Side-chain preferences of a minibinder against 6-carboxy-5,6,7,8-tetrahydropterin synthase

A loop tyrosine, set among histidines and acidic residues, marked the site on bacterial 6-carboxy-5,6,7,8-tetrahydropterin synthase that this 71-residue minibinder faced with its second and third helices.

Target sequence: MNKLICKSFTFEAAHNLTTTTNDKNKNIHGHSFHVKIYIKGEVKKNGMIVDFFILDKTVKKLKDKLDHSYLNDIKEIKTPTLENIGSWIWKQIKPTLKNLYKVDVARKTCGESFSIFK

Starting binder: MTPRERYNALRAEARRAAAEVKRRHPGMPRNTVEVFGRLVEQVPDDKPATEQDVRKLARMLELLRWFLRQQ

All structures and outcomes were computed rather than measured, with each effect judged by comparing predicted interfaces.

Mutant 1. Valine went in place of Trp66, a residue on binder helix 3 that lay against the target's Asn25 and Ile28. The mutant ranked lower than the start. It could not be placed reliably on the target, but valine was probably too small to cover the same surface.

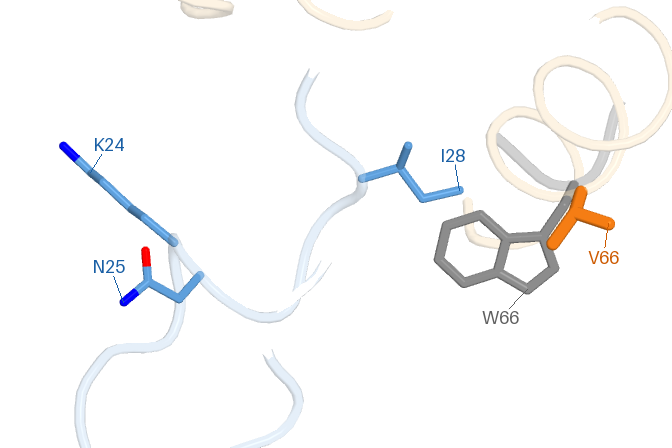
Valine in place of Trp66 near target Lys24, Asn25 and Ile28, with the old side chain gray, the new one orange and target residues blue. Only one of the repeated predictions is pictured each time, with dashes for its possible hydrogen bonds; the text follows the consensus of the predictions, so the two can differ.

Mutant 2. Glutamate in place of Leu63 changed a helix 3 residue that rested on the target's Tyr70. This ranked far lower than the start and gave no trustworthy pose. A likely cause was the cost of pressing a charge against an aromatic ring.

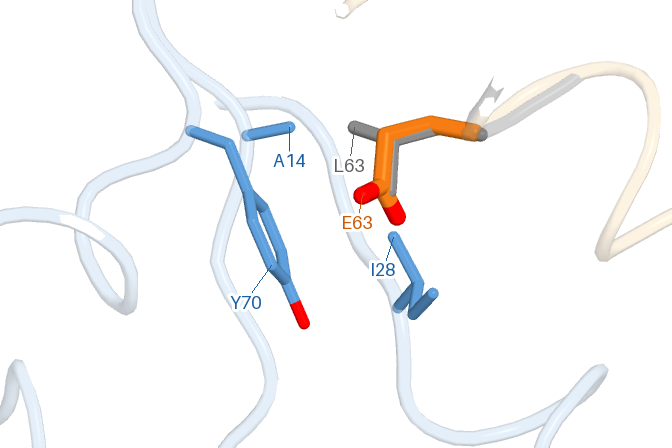
Glutamate in place of Leu63, overlaid on the earlier pose with target Ala14, Ile28 and Tyr70.

Mutant 3. At the binder's C-terminus, histidine took the place of Gln71, which only grazed the target's Asn25. The ranking hardly moved, and the substitution was not kept. Although binder Met60 gained a contact with target Ala14, the histidine found no lasting partner, suggesting that this position contributed little.

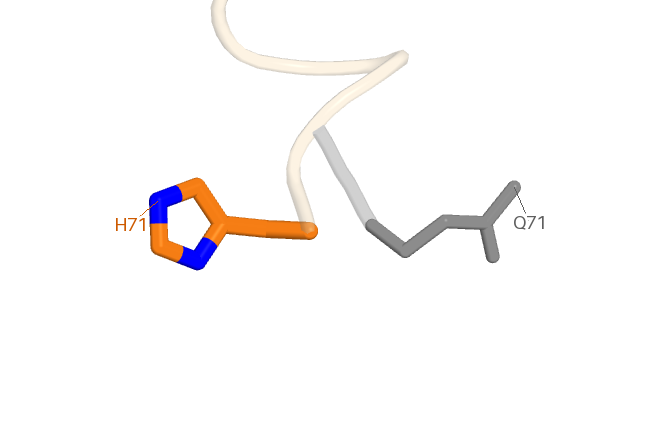
Histidine in place of Gln71, with no target residue near enough to draw.

Mutant 4. Asparagine was tried in place of Lys56 on helix 3. The lysine hydrogen-bonded to the target backbone at Asp64 and Asp67 and leaned on target His68. The result ranked below the start. Its pose was uncertain, but asparagine presumably lacked the reach for those backbone bonds.

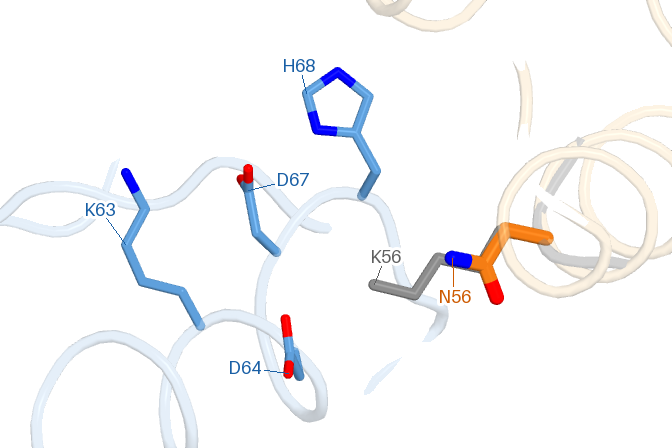
Asparagine in place of Lys56, overlaid on the earlier pose with target Lys63, Asp64, Asp67 and His68.

Mutant 5. Tyrosine in place of Arg38 altered a helix 2 residue that lay along the target's Glu12 and formed a salt bridge with it. It ranked lower than the start, with no dependable placement. A neutral ring could not supply the charge pairing, which may have been the cause.

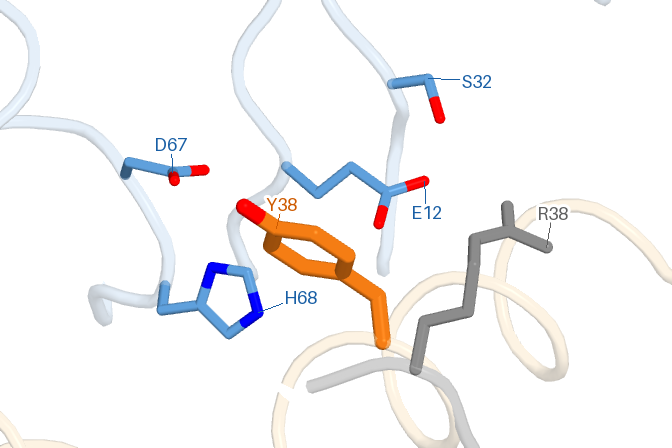
Tyrosine in place of Arg38, overlaid on the earlier pose with target Glu12, Ser32, Asp67 and His68.

Mutant 6. This one carried tyrosine in place of Trp66, the residue covering target Asn25 and Ile28. It came out lower than the start, and its position on the target was unresolved. Together with the valine result, this suggested that the site favored tryptophan's broad double ring over smaller side chains, even aromatic ones.

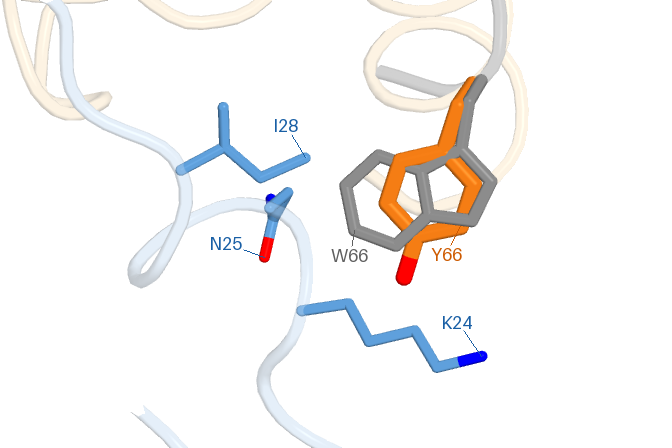
Tyrosine in place of Trp66, overlaid on the earlier pose with target Lys24, Asn25 and Ile28.

Mutant 7. Aspartate in place of Arg38 reversed the charge of the residue paired with target Glu12. The start still ranked higher. No reliable pose emerged, and while the two acids may have repelled each other, loss of the salt bridge would account for both substitutions here.

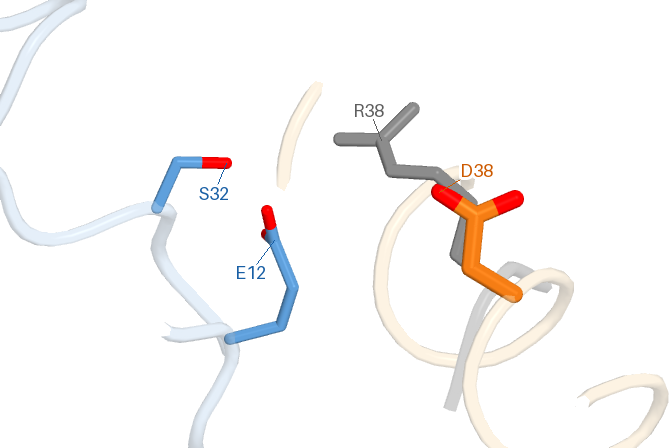
Aspartate in place of Arg38, beside target Glu12 and Ser32.

Mutant 8. On helix 2, glutamate went in place of Asn31, which hydrogen-bonded to the target's Thr109. The mutant ranked higher and became the best design so far. Glu31 made both hydrogen bonds and packing contacts with target His31 and Thr109, and it bonded to the backbone of target Ser32. Nearby, binder Pro29 met target His29, and binder Thr32 settled against target Gly30 and bonded to its backbone, although binder Arg59 left target Tyr70. The longer side chain seemed to bring its carboxylate within reach of several hydrogen-bond donors.

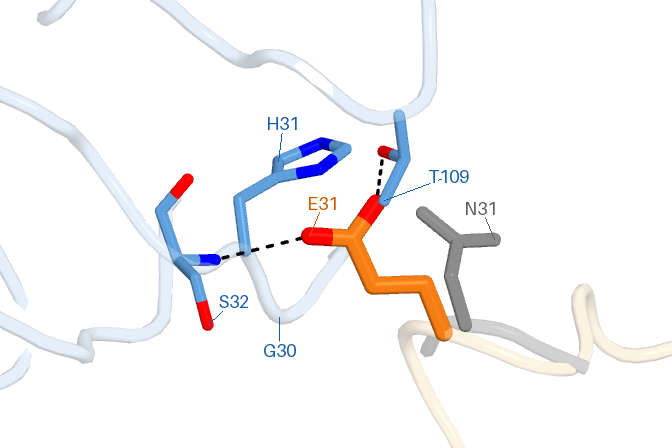
Glutamate in place of binder Asn31, among target Gly30, His31, Ser32 and Thr109.

Mutant 9. With Glu31 retained, alanine was put in place of Gln42, a binder loop residue touching target His68. This ranked higher again and was carried forward. Alanine still touched His68, and binder Arg59 regained target Tyr70. Meanwhile, binder Leu39 lost target Ala13, and binder Met60 lost target Ser69 and Tyr70. A methyl group apparently sufficed here, but these mixed changes did not clearly explain the gain.

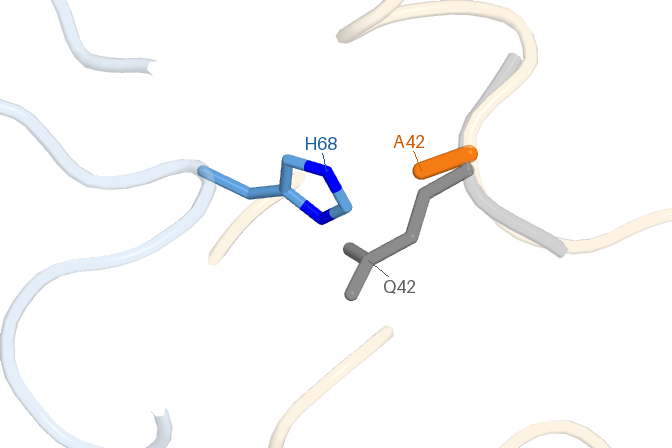
Alanine in place of Gln42, next to target His68.

Mutant 10. Serine in place of Glu31 changed the side chain bonded to target His31, Ser32 and Thr109. It ranked far below the best design so far. Serine held no consistent contact, and binder Thr32 and Val35 stopped packing against target Gly30 and Glu12, respectively. It was probably too short to anchor this part of helix 2.

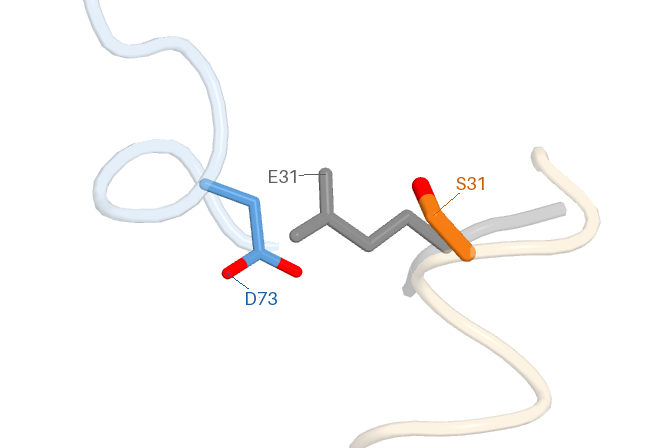
Serine in place of Glu31, with the old binder overlaid on the new pose and target Asp73 drawn.

Mutant 11. Next came lysine in place of Glu31, the partner of those same target residues. The ranking was far lower than with glutamate. The binder shifted, leaving the lysine just brushing target Asp73, while binder Thr32 lost its hold on target Gly30 and binder Val35 parted from target Glu12. Length alone seemed insufficient, perhaps because a charged amine cannot accept hydrogen bonds.

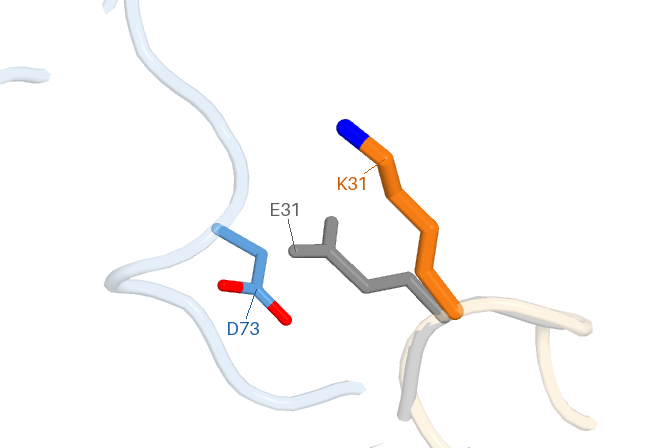
Lysine in place of Glu31, with the old binder overlaid on the new pose and target Asp73 drawn.

Mutant 12. Isoleucine went in place of Leu39 on helix 2, which by then sat against target Glu12 and His68. Ranking higher, it took over as the best design so far, with Glu31 and Ala42 included. Isoleucine kept the His68 contact and exchanged Glu12 for target Ala13. Branching nearer the backbone may have suited that small nonpolar neighbor.

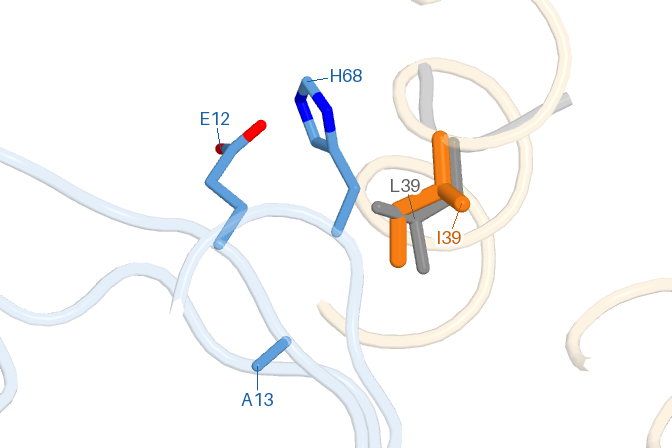
Isoleucine in place of Leu39, facing target Glu12, Ala13 and His68.

Mutant 13. Serine in place of Glu31 was tried again, now with Ile39 present and the glutamate still bonded to target His31, Ser32 and Thr109. Once more it ranked far lower than the best design so far. Serine only skimmed target Gly30, and binder Arg59 gained packing against target Asp73. Ile39 evidently could not offset the missing hydrogen bonds.

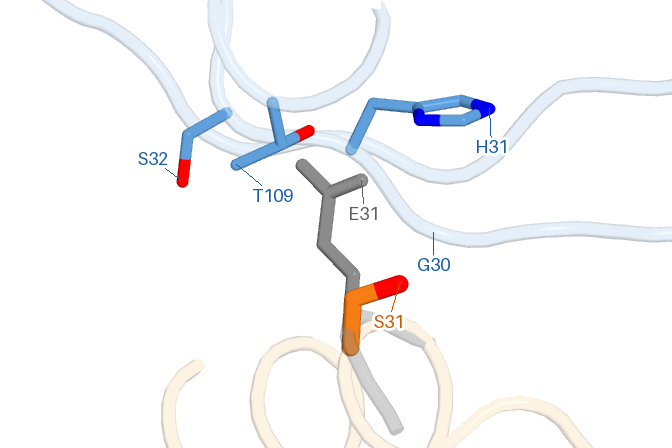
Serine in place of binder Glu31, near target Gly30, His31, Ser32 and Thr109.

Mutant 14. Aspartate in place of Glu31 took one methylene from the acid that reached target His31, Ser32 and Thr109. The mutant ranked lower than the best design so far. Aspartate kept the hydrogen bond and packing with Thr109 but lost the other partners, implying that reach mattered as well as charge.

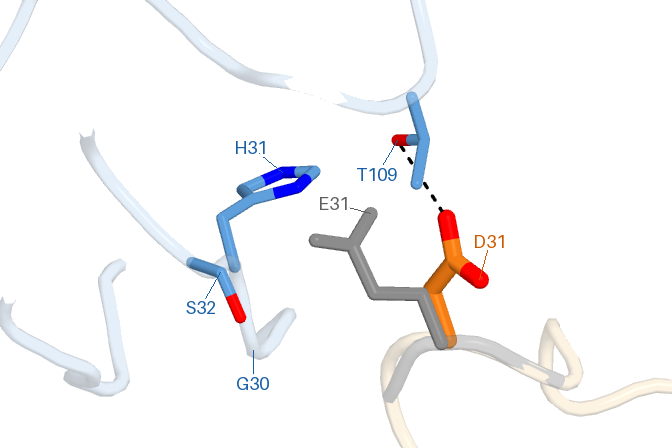
Aspartate in place of binder Glu31, near target Gly30, His31, Ser32 and Thr109.

Mutant 15. Aspartate was put in place of Thr32 on helix 2, which touched target His29 and Gly30 and bonded to the Gly30 backbone. This ranked below the best design so far. The aspartate touched and hydrogen-bonded to His29, which binder Phe36 now also reached, but it lost Gly30. The backbone contact was probably worth more than its replacements.

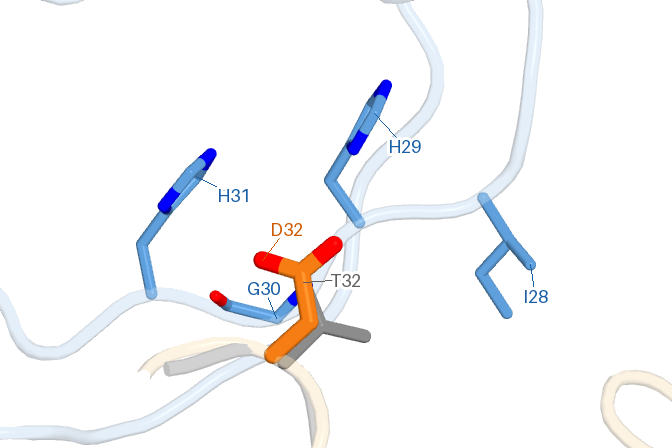
Aspartate in place of Thr32, alongside target Ile28, His29, Gly30 and His31.

Mutant 16. Isoleucine went in place of Lys56, which still touched target His68 and bonded to the target backbone at Asp64 and Asp67. Against the best design so far, it ranked far lower. The His68 contact survived, but the hydrogen bonds did not. As with asparagine, the likely problem was the absence of a long-reaching donor.

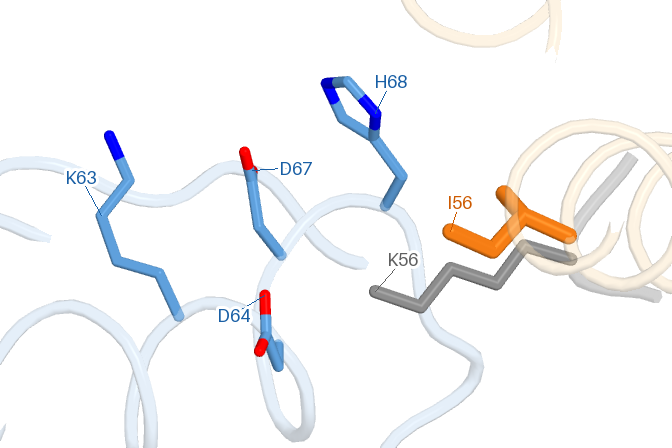
Isoleucine in place of Lys56, near target Lys63, Asp64, Asp67 and His68.

The best design overall was mutant 12, with glutamate in place of Asn31, alanine in place of Gln42 and isoleucine in place of Leu39. It ranked far higher than the start, and its interface was predicted with confidence.

Final binder: MTPRERYNALRAEARRAAAEVKRRHPGMPRETVEVFGRIVEAVPDDKPATEQDVRKLARMLELLRWFLRQQ

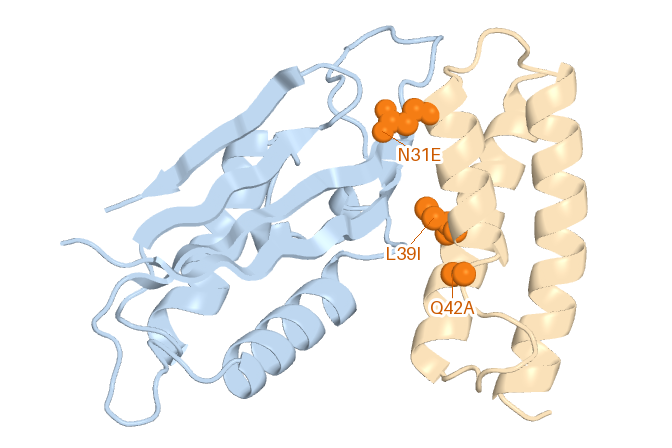
The final complex, with the target pale blue, the binder pale orange and side chains that differ from the start as orange spheres.

For this target, the predictions favored long polar side chains at three binder positions. Glu31 reached target His31, Ser32 and Thr109, Arg38 paired with target Glu12, and Lys56 bonded to the target backbone at Asp64 and Asp67. Compact binder residues suited the surface between them, with Thr32 at target Gly30, Ile39 at target Ala13 and His68, and Ala42 also at His68. Binder Leu63 and Trp66 supplied nonpolar cover for the target's Tyr70 and Ile28 patch. Binder Pro29, Val35, Gln52, Arg59 and Phe67 also made contact but were never varied.

The predictions disfavored shortening the long polar residues or reversing the charge at binder positions 31 and 38. They also argued against an acid at position 32 or 63, and against a smaller side chain in place of Trp66.